# Tuning a nanobody against a DUF861 domain-containing protein

The starting design was a nanobody that met its target, a DUF861 domain-containing protein from Pseudomonadota, with all three CDR loops.

Target sequence: MAIENLKGAAAIPSDALEDRGTVDIPLSDPPCTLRGLTKAIVGRDDVQTGVWECSPGRFRRNNPHGEFMHFLSGECTFTSDEGEVLNIQGGDTLFFSPNTEGVWDVHTTVRKVYVLV

Starting nanobody: QVQLQESGGGLVQAGGSLRLSCAKSGRRVILFKIGWFRQAPGKEREFVAAIRLDGSRTNYADSVKGRFTILRDKGMNTAYLQMNSLEPEDTAVYYCAAGRKETTDENAYDFWGQGTQVTVSS

Predicted complex (target, then binder):
């Protein structure tokens, strides 16, 4: 049995996170940039966890997997294609079911820990 | 085990069209992208097209831009490659591939299909 430890996720310097380019469908210029850290779990290809960081701006995204998110810092708004509006800040926890689609509007750099399920 | 299975290959006249399908079966796995590659006899395998699952951004090899379209079916875990205006130079075995990581590395594919033959006659 292995324990995966994501120690001090809020304290990891941004430049220690992997550069993951820009969002796929930007709605603002310059496009939001992404950084992250992925924790693989040996023997569990059906689960993934890690840290995700996104710079300010707007973009469209499909979340293809179920996703638990805990936001560590920053502020953003998510508007689903079905009209649900969420105002999100550090301390908030969300669960998205698979294939939740909508628009993210990131007001200040956000960082989250997540589990894809 | 994760398995990818291509279908839809065959013989077609130059200028014609084919649609390839890639079906995923076996254990559920977290995927971030699906790609198509091809290998002609005596040549190295080459990239054809890819789609990212979290935003539907697509990439195409220059040789197929404007002729091929990669698509996915969100509800069925199926990817498609629509191939139009086919040329004899498109003759190859076409492979579906899938990647587990959200990364900018274009070579980060973890699962591969067995391939399906596409033959374009002049």

Numbering runs sequentially along each chain, without an antibody scheme. All structures and outcomes here come from computational prediction, and none from a laboratory assay.

In CDR1, the binder's Ile30 lay among target Asp46, Val47, Gln48, His65 and Leu116, with a backbone hydrogen bond to Asp45. In CDR2, Arg52 and Arg57 formed salt bridges with target Asp24, while the binder's Asp54 paired with target Arg61. In CDR3, Arg100 and Glu102 paired with target Asp45 and Arg20, respectively.

Each variant was built from, and compared with, the best design so far, called the template.

## I30R

With I30R in CDR1, predicted affinity decreased sharply. The binder's Ile30 had nestled against target Val47, Leu116 and their neighbours, whereas the arginine variant could not be placed reliably. A long, charged side chain probably suits this partly hydrophobic niche poorly.

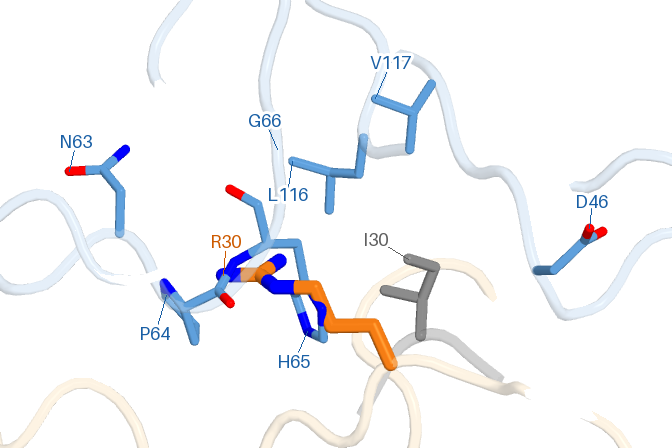
I30R laid onto the template's pose near target Asp46, His65 and Leu116, with the old side chain gray, the new one orange and target residues blue. These views use one predicted model apiece and draw its polar contacts as dashes; a bond that most other predictions lack is treated as absent in the text.

## G55L

G55L in CDR2 weakened the modelled interaction. The binder's Gly55 had only grazed target Asp24 and Ile25. Leucine rested against Asp24, but the binder's Arg57 lost its packing and salt bridge there, suggesting that the added bulk displaced a more useful contact.

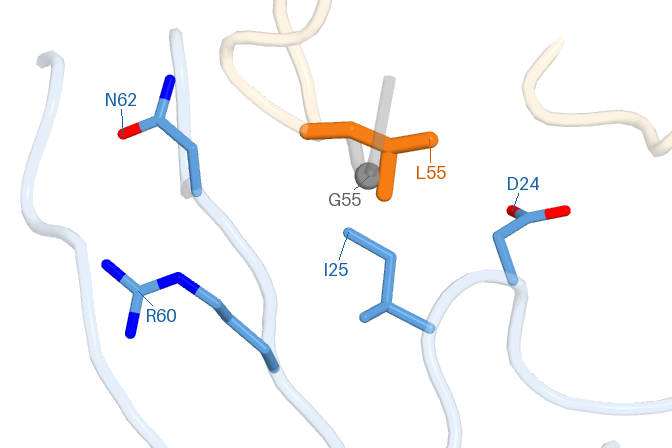
G55L beside target Asp24, Ile25, Arg60 and Asn62.

## R100Y and E102W

Together, R100Y and E102W left computed binding about level, and neither was kept. Both CDR3 salt bridges disappeared. Instead, Tyr100 lay against target Asp45 and Gln48, keeping its backbone bond to the latter, and Trp102 covered target Glu18 and Arg20. Aromatic packing may have offset the lost charge pairs.

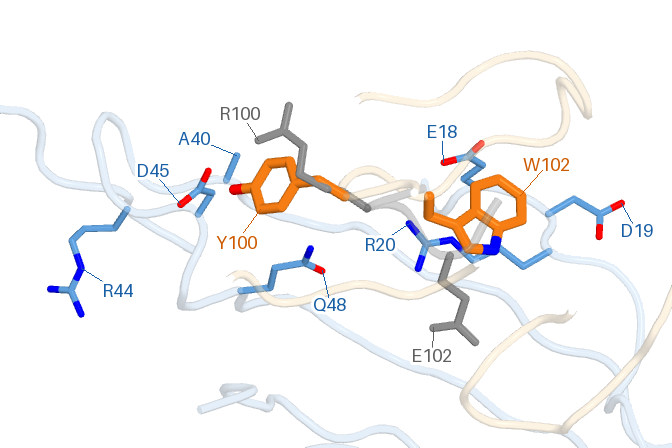
R100Y and E102W with target Glu18, Arg20, Asp45 and Gln48.

## I30S

The I30S variant was predicted to bind more weakly, and its position on the target was uncertain. Serine is small and polar, so it probably could not replace the binder's isoleucine against target Val47, His65 and Leu116.

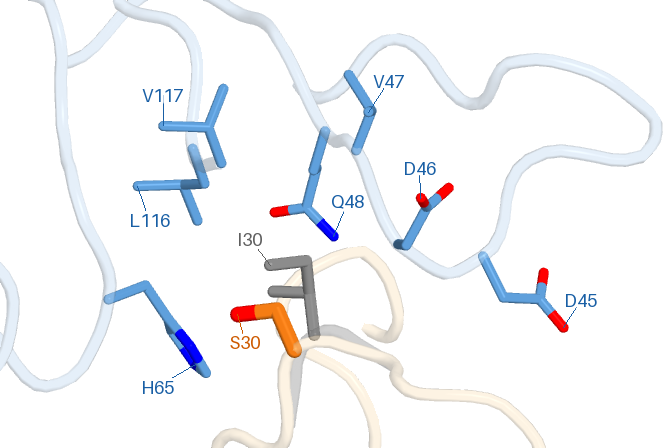
I30S laid onto the template's pose among target Val47, Gln48, His65 and Leu116.

## T104Q

T104Q in CDR3 made little difference to the score and was dropped. The binder's Thr104 had merely brushed target Asp19 and Arg20, and glutamine found no lasting partner. The binder's Ile30 also lost touch with target Gln48, at no evident cost.

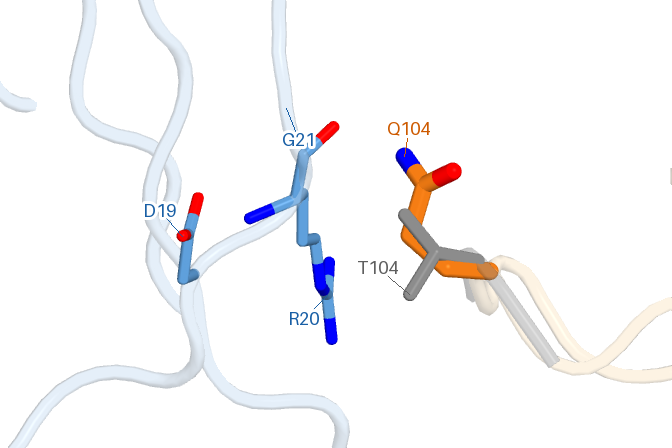
T104Q near target Asp19, Arg20 and Gly21.

## R52I and G55N

Computed binding went down with R52I and G55N, and no dependable pose emerged. Isoleucine could not reproduce the salt bridge from the binder's Arg52 to target Asp24, while asparagine added bulk where Gly55 had skimmed that residue. Either could have been responsible.

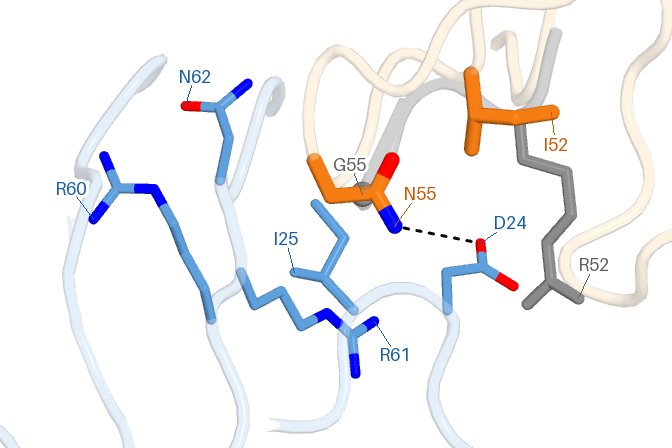
R52I and G55N near target Asp24, Ile25 and Arg61.

## I30Y

I30Y was far inferior by the score and left the binding pose unresolved. Tyrosine offers plenty of nonpolar surface, but its rigid ring was probably too large for the space the binder's Ile30 filled between target Val47, His65 and Leu116.

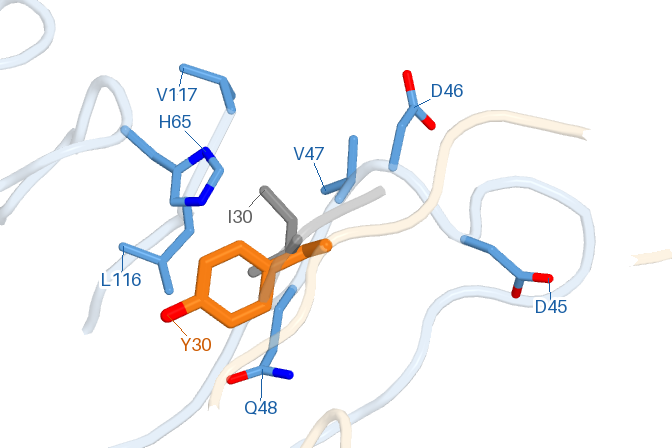
I30Y with target Asp46, Val47, His65 and Leu116.

## T104S and F111Y

Predicted affinity increased with T104S and F111Y, and this variant became the template. Both CDR3 positions had been marginal contacts. Now Ser104 made a backbone-to-backbone hydrogen bond with target Arg20, and Tyr111, with its added hydroxyl, bonded to target Asp45.

These gains apparently outweighed losing the binder's Glu102 salt bridge to Arg20 and its Phe32 contact with target Gln48. Neither mutation was tested alone.

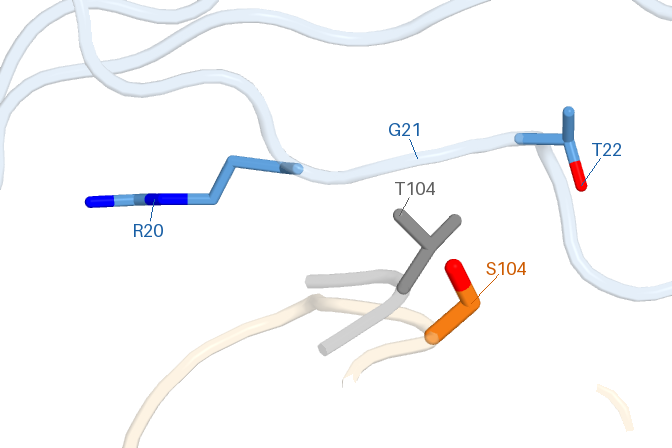
T104S near target Arg20, Gly21 and Thr22, with the old binder laid onto the new pose.

## R57Y and S104G

Combining R57Y and S104G made the modelled interaction much weaker, with no trustworthy pose. In the template, the binder's Arg57 had bonded to the backbone of target Asp24, and Ser104 to that of Arg20. Tyrosine may have disrupted the first bond, or flexible glycine loosened the second.

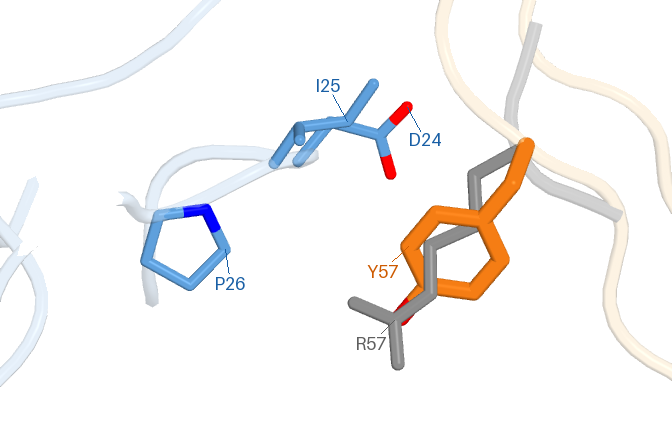
R57Y laid onto the template's pose beside target Asp24, Ile25 and Pro26.

## R52M

R52M lowered predicted affinity. Methionine still lay against target Asp24, as the binder's Arg52 had, but could not form its salt bridge. This position appeared to need arginine's charged, hydrogen-bonding tip as well as its length.

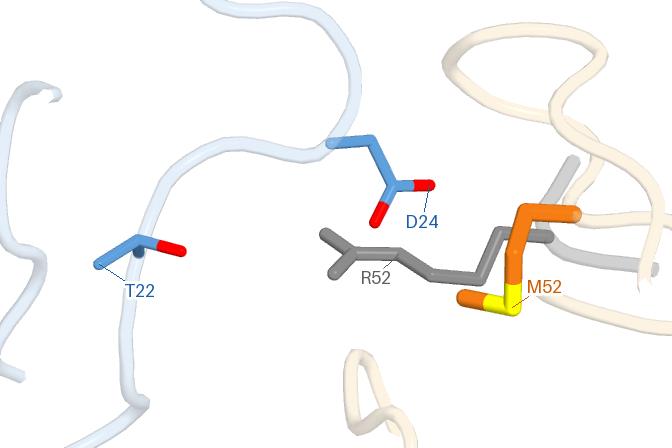
R52M beside target Thr22 and Asp24.

## R52P, G55R and Y111S

The variant carrying R52P, G55R and Y111S was predicted to bind far more weakly and could not be docked with confidence. The original binder residues had all made polar contacts: Arg52 and the Gly55 backbone with target Asp24, and Tyr111 with target Asp45. Proline's rigidity, arginine's bulk and serine's short reach are all plausible causes.

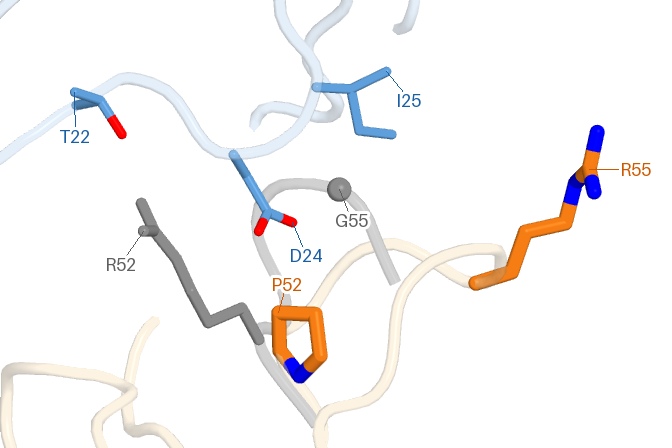
R52P and G55R laid onto the template's pose near target Thr22, Asp24 and Ile25.

## I30N

Computed binding fell steeply with I30N, and the pose was again uncertain. Asparagine is close to isoleucine in size but brings a polar amide toward target Val47 and Leu116. Taken with the arginine, serine and tyrosine results, this suggested that binder position 30 needed both the right shape and a nonpolar surface.

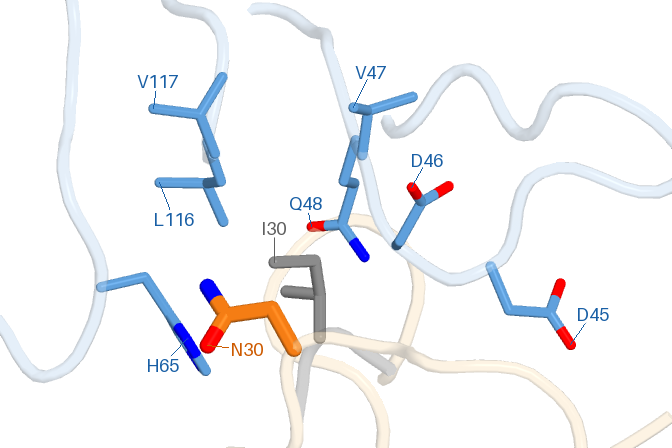
I30N laid onto the template's pose among target Val47, Gln48, His65 and Leu116.

## R57N

R57N strengthened the modelled interaction and was carried forward. Like arginine, the binder's Asn57 packed against target Asp24 and bonded to its backbone, but it added a hydrogen bond from its own backbone. The shorter polar side chain may have let CDR2 settle more snugly.

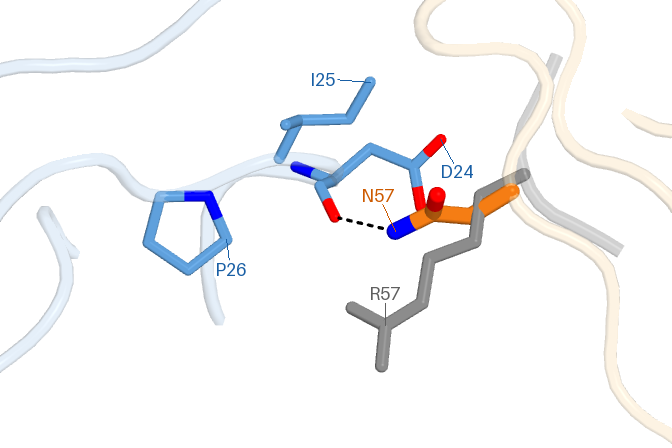
R57N beside target Asp24, Ile25 and Pro26.

## L31I

L31I in CDR1 was superior by the score and joined the template. Its own contact, a backbone hydrogen bond to target His65, was unchanged and does not explain the gain.

Elsewhere, the binder's Val2 reached target Asp45, and its Asn77 and Arg100 bonded to the backbones of target Pro64 and Val47, respectively. Its Asp54 lost the salt bridge to target Arg61. Isoleucine's branching may have subtly reseated the loops.

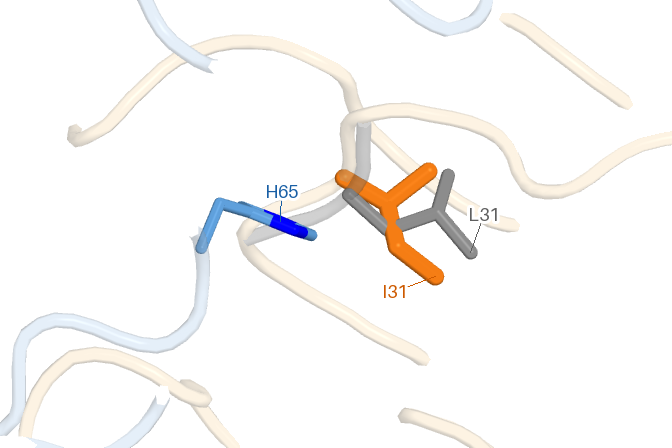
L31I next to target His65.

## D54T, S56D and E106L

With D54T, S56D and E106L, computed binding went up, and all three were kept. The binder's Asp54 had sat close to the like charge of target Asp24. Thr54 hydrogen-bonded to it instead, packed against target Arg61 and retained the backbone bond to Asn62.

Binder position 56 kept its backbone bond to Asp24, and position 106 had no persistent contact before or after. The binder's Arg52 lost its Asp24 salt bridge, and Asn77 its bond to target Pro64. Relief of repulsion at position 54 is a plausible explanation, though no variant isolated it.

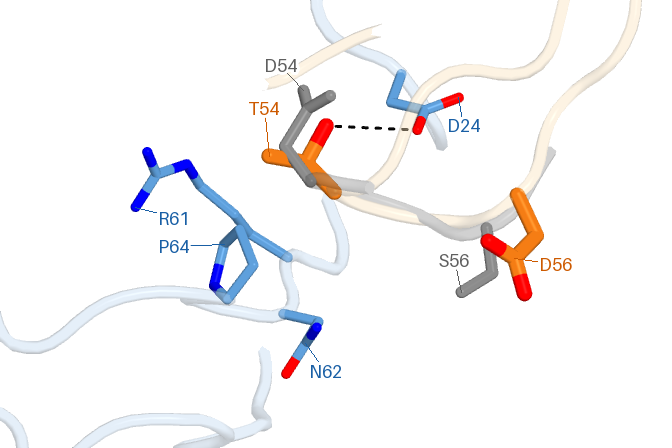
D54T and S56D with target Asp24, Arg61, Asn62 and Pro64.

## I31H, G55L and R100Y

Predicted affinity dropped substantially with I31H, G55L and R100Y. The binder's His31 lost the backbone bond to target His65. Leu55 traded its bond to target Asp24 for packing on Ile25, Arg60 and Arg61. Tyr100 lay against target Thr38, Ala40 and Gln48, without arginine's hydrogen bonds to Asp45, Val47 and Gln48.

The binder's Arg28 and Phe32 also lost contacts, although Arg52 regained its salt bridge. New packing seemed a poor substitute for the hydrogen bonds, but the blame cannot be divided among the mutations.

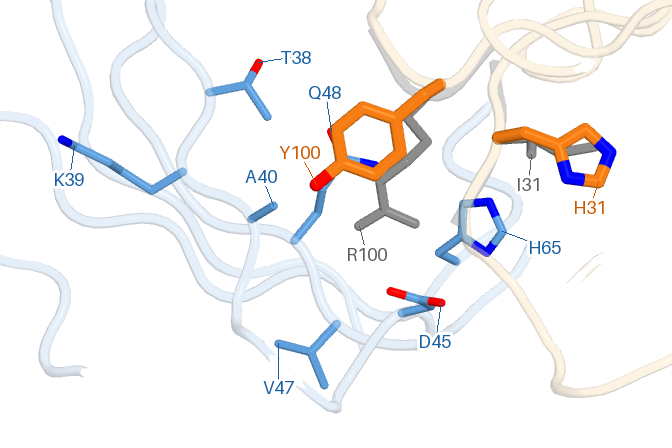
I31H and R100Y with target Thr38, Ala40, Gln48 and His65.

## T54P

T54P was predicted to bind much more weakly. Proline touched target Arg61 and Asn62 but, having neither a hydroxyl nor a backbone NH, lacked threonine's bonds to Asp24 and Asn62. The binder's Arg52 switched from the target's Thr22 backbone to an Asp24 salt bridge, and Tyr111 lost packing on target Asp45. The missing hydrogen bonds probably mattered most.

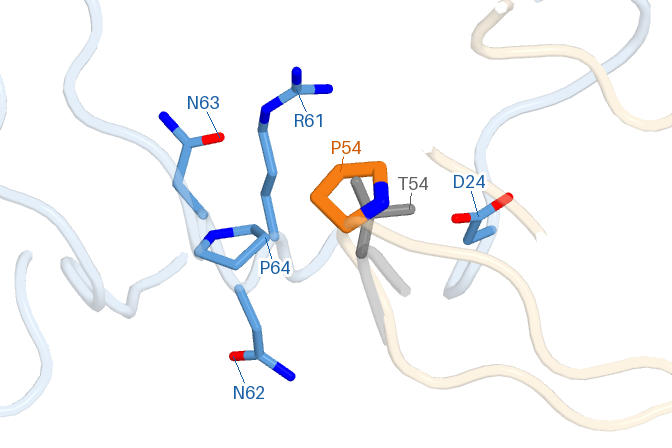
T54P among target Asp24, Arg61, Asn62 and Pro64.

## N57I

N57I made the modelled interaction weaker. Isoleucine leaned on target Asp24 but could not make asparagine's side-chain bond to its backbone. The binder's Arg52 and Ser104 both lost bonds to target Thr22. Arg52 again recovered its salt bridge, which apparently could not compensate.

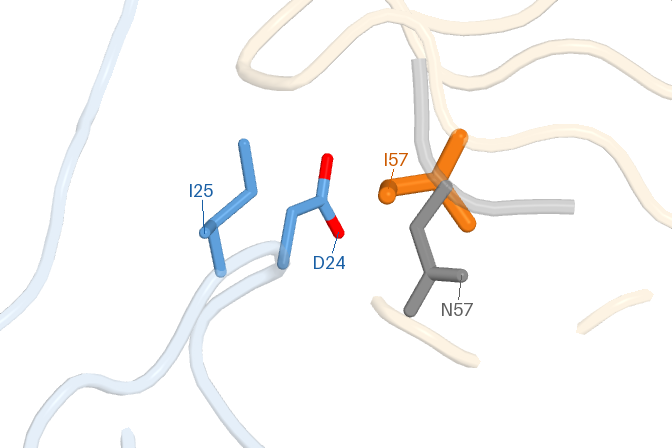
N57I beside target Asp24 and Ile25.

## What this target wants from a binder

The best design carried L31I, D54T, S56D, R57N, T104S, E106L and F111Y. It was far superior to the start by the score, with a confidently predicted interface.

Final nanobody: QVQLQESGGGLVQAGGSLRLSCAKSGRRVIIFKIGWFRQAPGKEREFVAAIRLTGDNTNYADSVKGRFTILRDKGMNTAYLQMNSLEPEDTAVYYCAAGRKETSDLNAYDYWGQGTQVTVSS

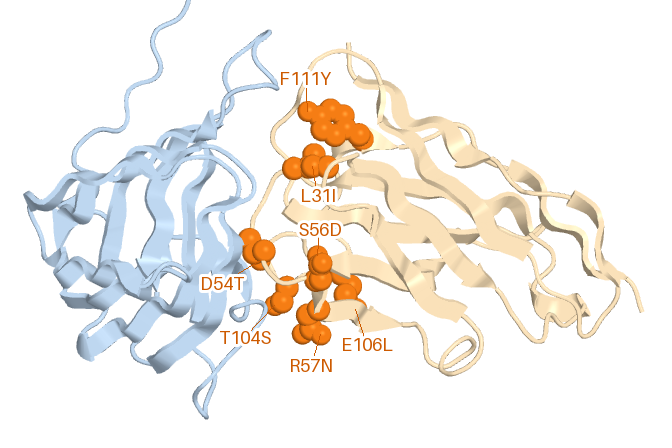
The final complex, with the target pale blue, the binder pale orange and side chains that differ from the start as orange spheres.

In CDR1, the predictions favor a compact hydrophobic side chain at position 30, facing target Val47, His65 and Leu116. Isoleucine beat every charged, polar or aromatic replacement tried. At position 31, isoleucine was preferred to leucine.

In CDR2, they favor a hydrogen-bond network around target Asp24, with threonine at 54, glycine at 55 and asparagine at 57. Arginine suited position 52, where it finally bonded to the target's Thr22 backbone, although its salt bridge was no guarantee of a better score.

In CDR3, the favored design used Arg100 and Tyr111 against target Asp45, and Ser104 along the backbone of target Arg20 and Thr22. The binder's unmutated Lys101 and Glu102 ended up paired with target Glu18 and Arg61, respectively.

The predictions argue against replacing Ile30, adding bulk at 55, placing proline at 54, or exchanging the polar contacts of 52 and 57 for hydrophobic packing.